Side-chain changes in a minibinder against a Poales VHS domain-containing protein

The starting design was a 68-residue minibinder that lay with its first and third helices against a largely helical surface of its target, a VHS domain-containing protein from Poales. Structures and effects on binding were all computed, and none was measured in an experiment.

Target sequence: MYPVGTAPRPGSRLPAASRVDKATSHLLQGPDWAVNLEICDTLNADRWQTKDAVKAVKKRLQNKDPKVQFFTLTLLETMMKNCGEYVHSEVAELHVLQEMVKIVQKKHDMQVKDKILILLDSWQEAFGGPGGKYPQYYWSYIELKVWLQIFPQCKPHTFQQNQSSIHFCGAKNMP

Starting design: NSGKSKEEYYEEYKELLELLKKGGLPQEFVDEFEELLKELKEGDAKKAIKELTKLQFKIAKYIRKAFN

Structure prediction before any mutation:
Amino acid sequence: MYPVGTAPRPGSRLPAASRVDKATSHLLQGPDWAVNLEICDTLNADRWQTKDAVKAVKKRLQNKDPKVQFFTLTLLETMMKNCGEYVHSEVAELHVLQEMVKIVQKKHDMQVKDKILILLDSWQEAFGGPGGKYPQYYWSYIELKVWLQIFPQCKPHTFQQNQSSIHFCGAKNMP
Amino acid sequence: NSGKSKEEYYEEYKELLELLKKGGLPQEFVDEFEELLKELKEGDAKKAIKELTKLQFKIAKYIRKAFN
Repeated sequence: MYPVGTAPRPGSRLPAASRVDKATSHLLQGPDWAVNLEICDTLNADRWQTKDAVKAVKKRLQNKDPKVQFFTLTLLETMMKNCGEYVHSEVAELHVLQEMVKIVQKKHDMQVKDKILILLDSWQEAFGGPGGKYPQYYWSYIELKVWLQIFPQCKPHTFQQNQSSIHFCGAKNMP
Repeated sequence: NSGKSKEEYYEEYKELLELLKKGGLPQEFVDEFEELLKELKEGDAKKAIKELTKLQFKIAKYIRKAFN
């Protein structure tokens, strides 16, 4: 007896949210571009899956493993580039940007923090400043700019190799 | 960072204030920020930086509440 309203769909038609863990597995040797693009194709074909997919992405960002976090940010970047306004809207509305800000403010992997700063800088420019359609991107970027002005030692230095490997970030080191 | 001149601090804070103003930061924060920039440039820079840091924590808290 068939379930009412649904039938299994071939390949790329599985729920996008159900593939997020595979796309962000700590077992990966590098980004799984095929799975990442498959997720994007599914969302482009069925915008109603967007909220659940973005919720799954947010949950993976909350994973403490920096490999999981980095692969999640790579997936999120791919979604932001290849999907339409429904992804941009849900990312702004579901507090994904808040999770990204929290990671930068904590003592975490500098590569992950650098990726977050690059993405937020790009998105605040691309998706409209404070008067744009998604002002959350601007304000998340500004929140980090204010915070890094207070704690400049928490800034990732992609080109500098002094004491950056022992940097500690947090409100406990307030001036 | 720790080797910054008074002029470098001034320019960094000035740039940050312009970003905050573009976002519509309430005028009372802008006014306090501008007073401290004036003190940084013309008065006791060490005191001004200390007060600017306190103001930045207030502003960060405001941003988190208002836009998150």

Below, residues numbered up to 68 are the binder's, and higher numbers are the target's. In helix 1, Tyr13 touched Gln149, and Leu16 lay against Lys145, Val146 and Gln149. Leu19 and Leu20 covered Ile142, while Lys22 rested on Pro130 and Tyr138. In helix 3, Gln56 met Val146 and Ile150, Phe57 met Ile150 and Phe151, and Ile63 and Phe67 leaned on Trp139. Arg64 formed a hydrogen bond to Gln105 and a salt bridge with Glu143, and the terminal Asn68 touched Gln98. Each mutant was made from, and compared with, the best design so far.

The first mutant changed lysine 22 to serine, glycine 24 to arginine, glutamine 56 to asparagine and phenylalanine 67 to leucine, and was predicted to be neutral. Ser22 nearly lost Pro130 and Tyr138, while Arg24 hydrogen-bonded to the backbone of Gly129 and Gly132 and lay on Pro135 and Trp139. Asn56 and Leu67 kept their predecessors' partners. The pose shifted, and gains may have offset losses. The starting design was retained.

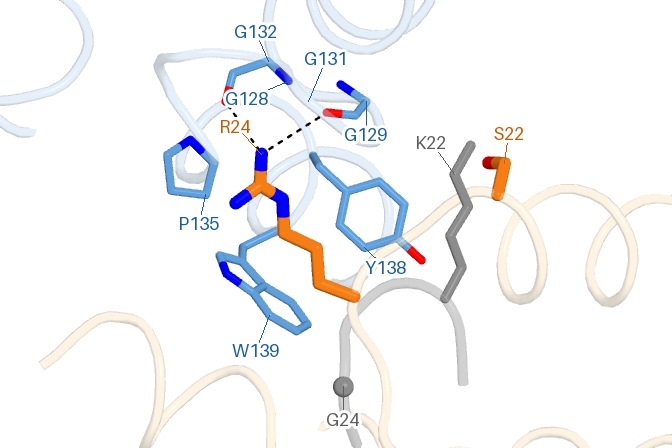
Glycine 24 to arginine and lysine 22 to serine near Gly129, Gly132, Tyr138 and Trp139, with old side chains gray, new ones orange and target residues blue. Only one of the repeated predictions is pictured each time, with dashes for its possible hydrogen bonds; the text counts only contacts that most of the models share.

Changing leucine 20 to valine, isoleucine 63 to valine, arginine 64 to glycine and phenylalanine 67 to tyrosine was predicted to be strongly deleterious. No reliable binding pose emerged. The valines shortened side chains that had met Ile142 and Trp139, and glycine removed the partner of Gln105 and Glu143 while probably weakening the helix. Their separate effects were unresolved.

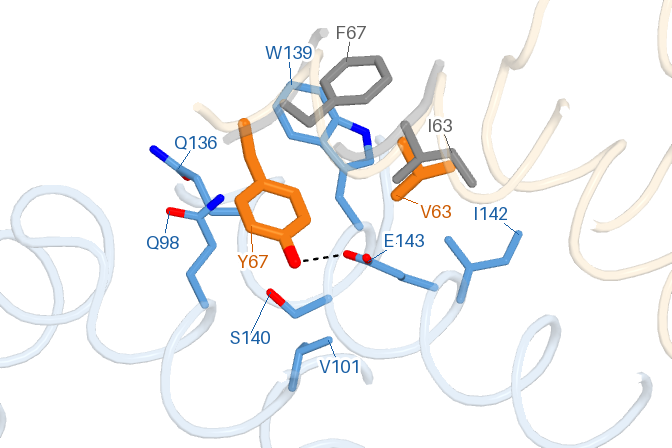
Phenylalanine 67 to tyrosine and isoleucine 63 to valine beside the target's Trp139, Ile142 and Glu143.

On its own, phenylalanine 67 to arginine was predicted to be highly deleterious. The complex could not be modelled with confidence. Phe67 had rested on Trp139, and a long, charged side chain presumably suited that spot poorly.

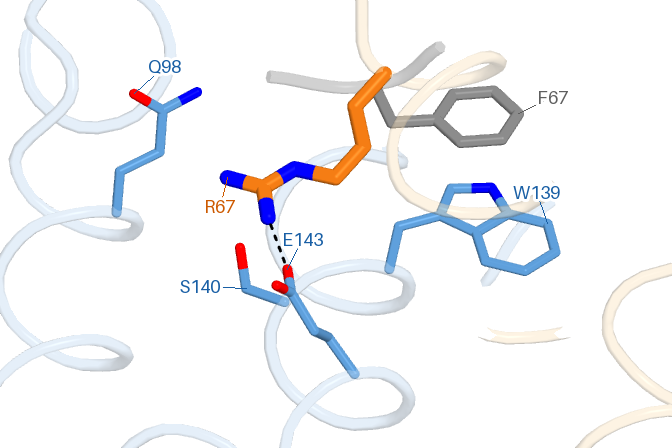
Phenylalanine 67 to arginine near the target's Gln98, Trp139 and Glu143.

Leucine 19 to methionine with glutamine 56 to tyrosine was predicted to be deleterious. Met19 preserved the contact with Ile142 and the backbone hydrogen bond to Tyr138. Tyr56 reached further than glutamine, hydrogen-bonding to Gln105 and the Glu143 backbone and touching Trp147, but Phe57 came away from Ile150 and Phe151. The bulky ring may have gained polar bonds at the cost of its neighbor's hydrophobic packing.

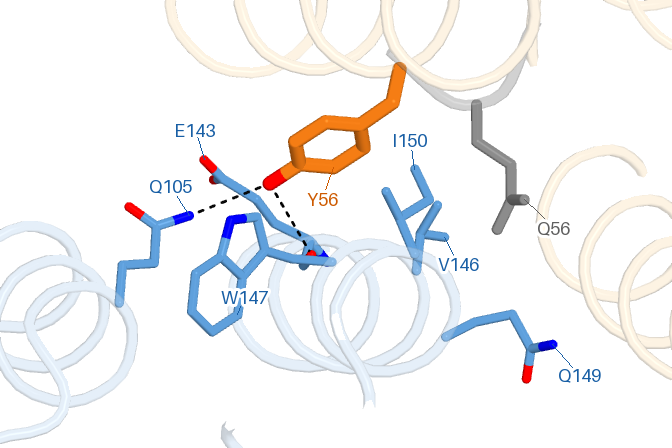
Glutamine 56 to tyrosine among the target's Gln105, Glu143, Val146, Trp147 and Ile150.

A mutant combining leucine 16 to aspartate and glycine 23 to methionine was predicted to be severely deleterious. It had no dependable pose. Aspartate put a charge where leucine had covered Val146, and methionine added bulk where glycine had grazed Pro130, Tyr138 and Trp139. Either could have disrupted the fit.

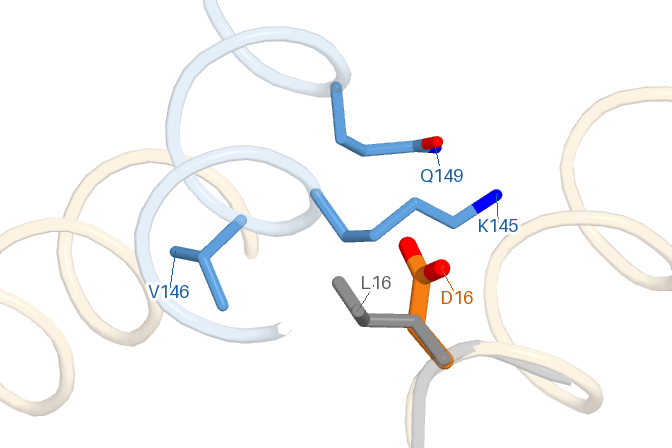
Leucine 16 to aspartate, overlaid on the earlier design's pose, with the target's Lys145, Val146 and Gln149.

Together, glutamate 12 to leucine, leucine 16 to tyrosine, glutamine 56 to aspartate and arginine 64 to asparagine were predicted to be strongly deleterious. The binder's placement was again uncertain. Plausible causes included a larger ring at the Leu16 site, a charge beside Val146 and Ile150, and removal of the salt bridge to Glu143.

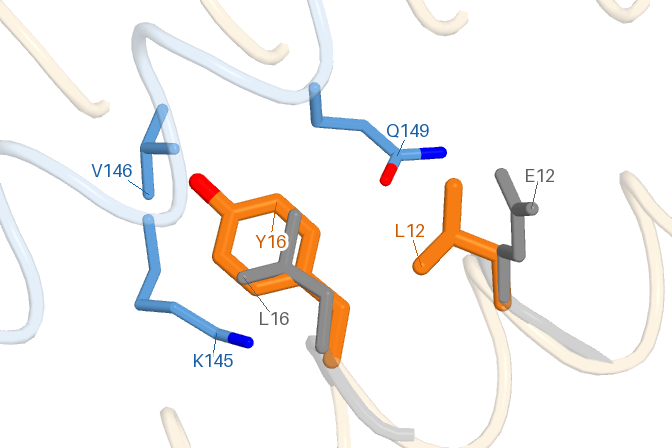
Leucine 16 to tyrosine and glutamate 12 to leucine, superposed on the earlier design's pose, near the target's Lys145, Val146 and Gln149.

The combination of glutamate 12 to leucine, leucine 20 to asparagine, lysine 22 to glutamine and phenylalanine 67 to methionine was predicted to be highly deleterious. Without a trustworthy pose, no single cause could be identified, although polar asparagine seemed a poor replacement for the leucine on Ile142.

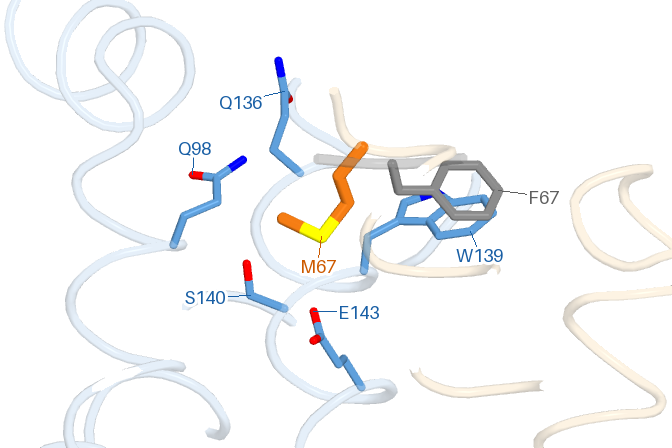
Phenylalanine 67 to methionine near the target's Gln136, Trp139 and Ser140.

Phenylalanine 57 to leucine was predicted to be neutral. Leu57 still met Ile150 but no longer reached Phe151, and Leu16 lost Gln149. A smaller hydrophobic residue apparently sufficed here, though the change was not kept.

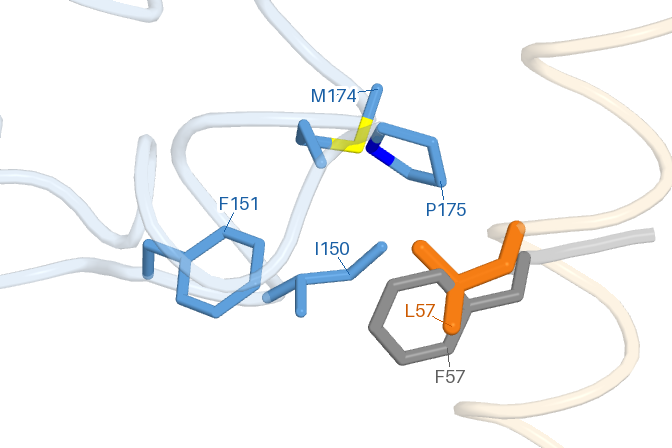
Phenylalanine 57 to leucine beside the target's Ile150 and Phe151.

Changing leucine 19 to tryptophan and asparagine 68 to leucine was predicted to be beneficial. Trp19 retained Ile142 and the backbone bond to Tyr138, and its broad ring spread over Gln124, Tyr138, Tyr141 and Lys145. Leu68 left Gln98 for Gln136, Trp139 and Ser140. Both probably buried more surface, so neither could be credited alone. This mutant became the best design so far.

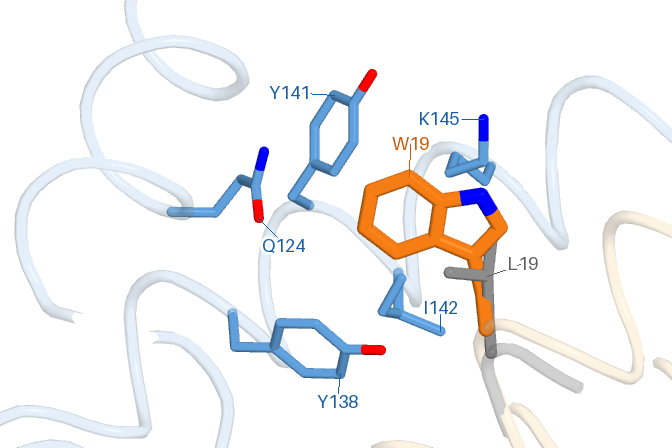
Leucine 19 to tryptophan among the target's Gln124, Tyr138, Tyr141, Ile142 and Lys145.

The change of phenylalanine 67 to histidine was predicted to be neutral. The pose moved, but histidine still lay on Trp139, as leucine had earlier, suggesting that compact, uncharged side chains could serve here. Phe67 was retained.

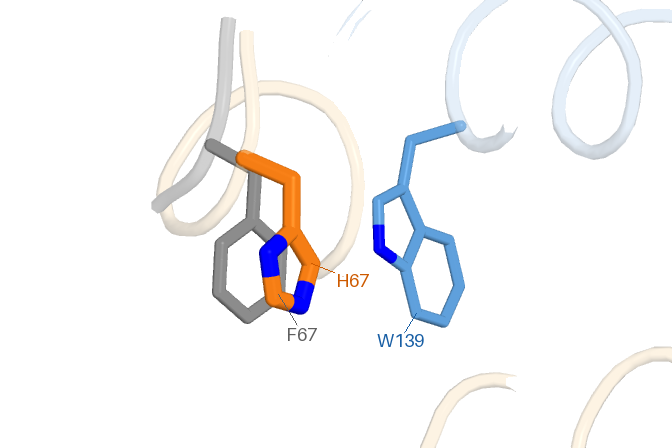
Phenylalanine 67 to histidine next to the target's Trp139.

Glutamine 56 to leucine was predicted to be strongly beneficial. Leu56 kept Val146 and Ile150 and added Gln149, while Leu68 gained Glu143. Replacing an amide with a hydrocarbon probably matched this nonpolar patch better, without the bulk of tyrosine. The mutant was carried forward as the best design so far.

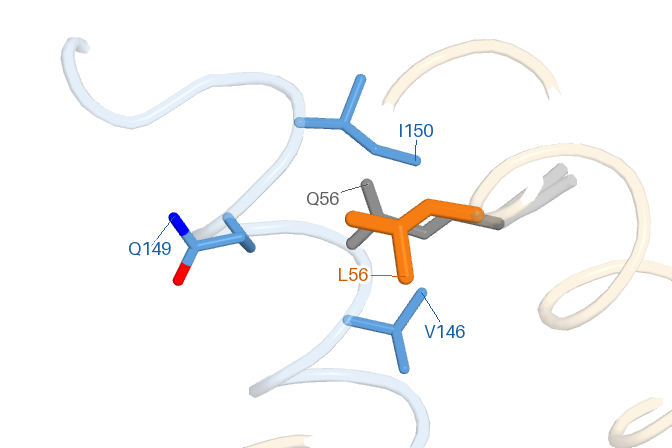
Glutamine 56 to leucine against the target's Val146, Gln149 and Ile150.

Pairing leucine 16 to valine with glycine 24 to arginine was predicted to be severely deleterious. The shorter Val16 held only Gln149, giving up Lys145 and Val146. Arg24 merely brushed Trp139, as glycine had, and formed none of its earlier hydrogen bonds. Lost packing at position 16 was the likelier cause.

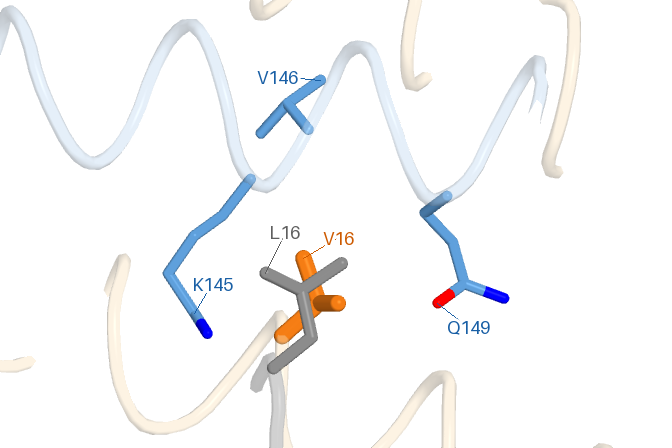
Leucine 16 to valine near the target's Lys145, Val146 and Gln149.

Glutamate 12 to aspartate with isoleucine 59 to glutamate was predicted to be highly deleterious. Glu12 had by now formed a hydrogen bond to Gln149, which the shorter aspartate lost. Leu20 also left Ile142, and Leu68 left Ser140. Neither residue at position 59 made steady contact with the target, so any effect of that charge was probably indirect, perhaps through the binder's own packing.

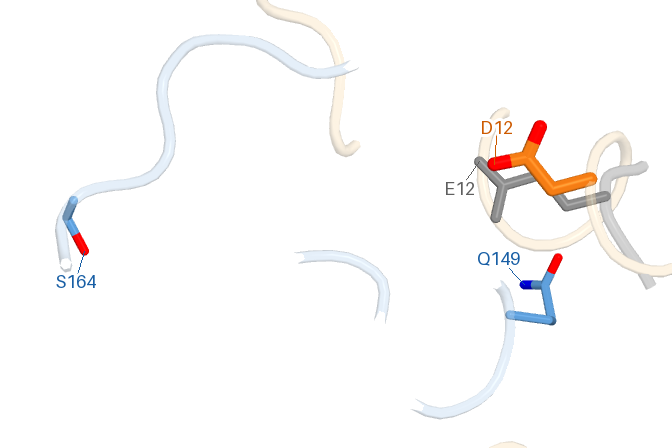
Glutamate 12 to aspartate near the target's Gln149 and Ser164.

A mutant carrying tryptophan 19 to glutamate, alanine 60 to leucine, alanine 66 to valine and leucine 68 to asparagine was predicted to be beneficial. Glu19 gave up much of tryptophan's coverage but kept the backbone bond to Tyr138, hydrogen-bonded to Tyr141 and formed a salt bridge with Lys145. Leu60 settled on Val146 and Trp147, where alanine had only grazed Val146, and Val66 newly reached Trp139. The restored Asn68 shed leucine's contacts and scarcely touched Gln98. Elsewhere, Leu20 gained Val146, Ile63 gained Ile142, and the Gly23 backbone bonded to Tyr138. Charge pairing and fuller hydrophobic packing may both have contributed. All the changes were kept in the new best design so far.

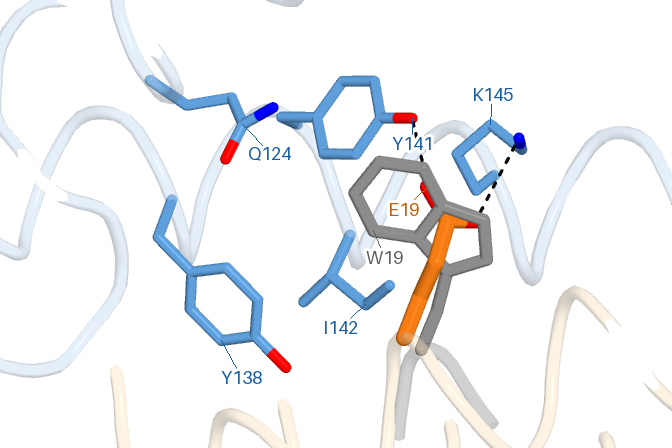
Tryptophan 19 to glutamate beside the target's Tyr138, Tyr141, Ile142 and Lys145.

Changing lysine 4 to tyrosine, tyrosine 9 to aspartate, leucine 16 to tyrosine and asparagine 68 to leucine was predicted to be strongly deleterious. Tyr4 removed a like charge near Lys155, but neither it nor Asp9 held the target. Leu68 returned to Trp139, Ser140 and Glu143. Tyr16 bonded to the Lys145 backbone but abandoned Val146, and the hydrogen bonds from Glu12 to Gln149 and Glu19 to Tyr141 disappeared. The larger ring may have unsettled helix 1.

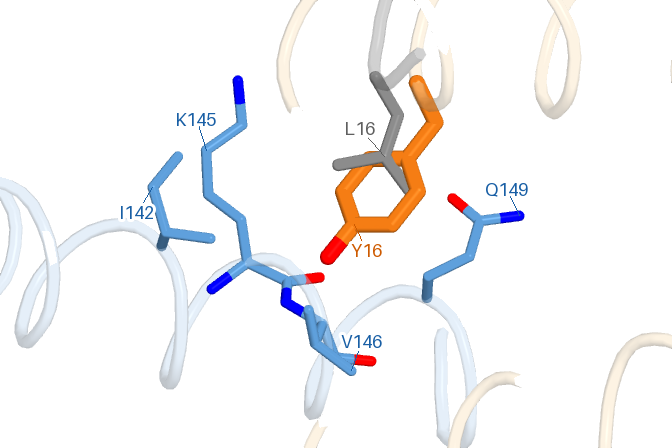
Leucine 16 to tyrosine near the target's Lys145, Val146 and Gln149.

Isoleucine 59 to phenylalanine was predicted to be deleterious. The ring rested on Val146, which isoleucine had hardly reached, and Lys22 gained Tyr138. However, Glu19 lost both Tyr141 and its salt bridge with Lys145, suggesting that added bulk disturbed more valuable interactions nearby.

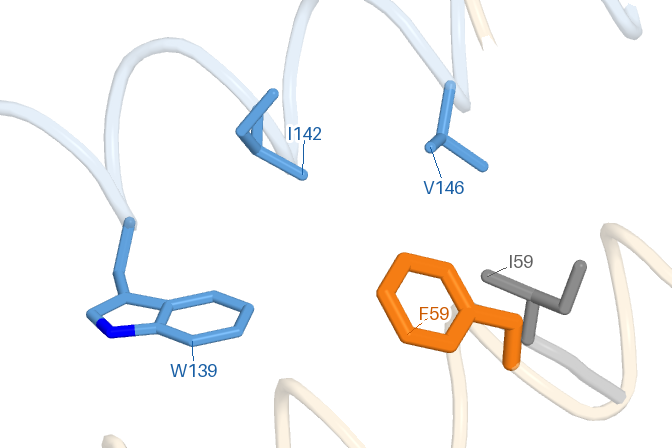
Isoleucine 59 to phenylalanine near the target's Trp139, Ile142 and Val146.

Glutamate 12 to aspartate combined with glutamate 19 to serine was predicted to be deleterious. Asp12 again fell short of bonding to Gln149. Ser19 kept only the backbone bond to Tyr138, losing Tyr141 and Lys145. Lys22 also left Pro130, Gly23 lost its bond to Tyr138, and Ile63 left Ile142. Both replacements appeared too short for their partners.

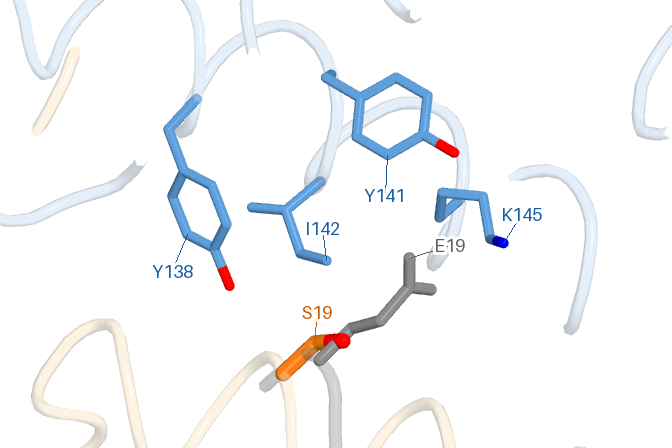
Glutamate 19 to serine near the target's Tyr138, Tyr141 and Lys145.

The best design overall therefore differed from the start by leucine 19 to glutamate, glutamine 56 to leucine, alanine 60 to leucine and alanine 66 to valine. Its interface was modelled with confidence, and it was predicted to bind far better than the starting design.

Final design: NSGKSKEEYYEEYKELLEELKKGGLPQEFVDEFEELLKELKEGDAKKAIKELTKLLFKILKYIRKVFN

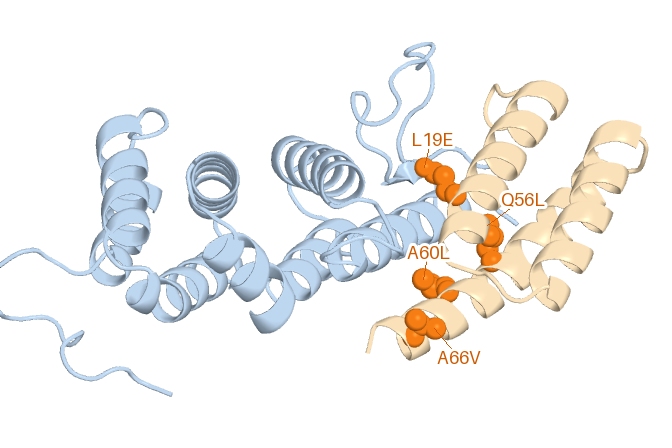
The whole final complex, with the target pale blue, the binder pale orange and side chains that differ from the start as orange spheres.

The predictions favored medium-sized hydrophobic side chains along the target's Trp139, Ile142, Val146, Trp147 and Ile150. Leucines at binder positions 16, 20, 56 and 60, with Ile63 and Val66, covered this stretch, and Leu56 was the only gain traced to a single change. Position 57 accepted phenylalanine or leucine against Ile150, and position 67 accepted phenylalanine or histidine against Trp139. Around this core, the predictions favored polar side chains long enough to reach their partners: Glu12 for Gln149, Glu19 for Tyr141 and Lys145, and Arg64 for Gln105 and Glu143, although none was tested alone.

The single changes to avoid were arginine at 67 and phenylalanine at 59. On the weaker evidence of combined changes, the predictions also disfavored replacing Leu16, Leu20 or Arg64, shortening Glu12 or Glu19, and placing tyrosine or aspartate at 56. Added bulk appeared worthwhile only where it left neighboring contacts intact.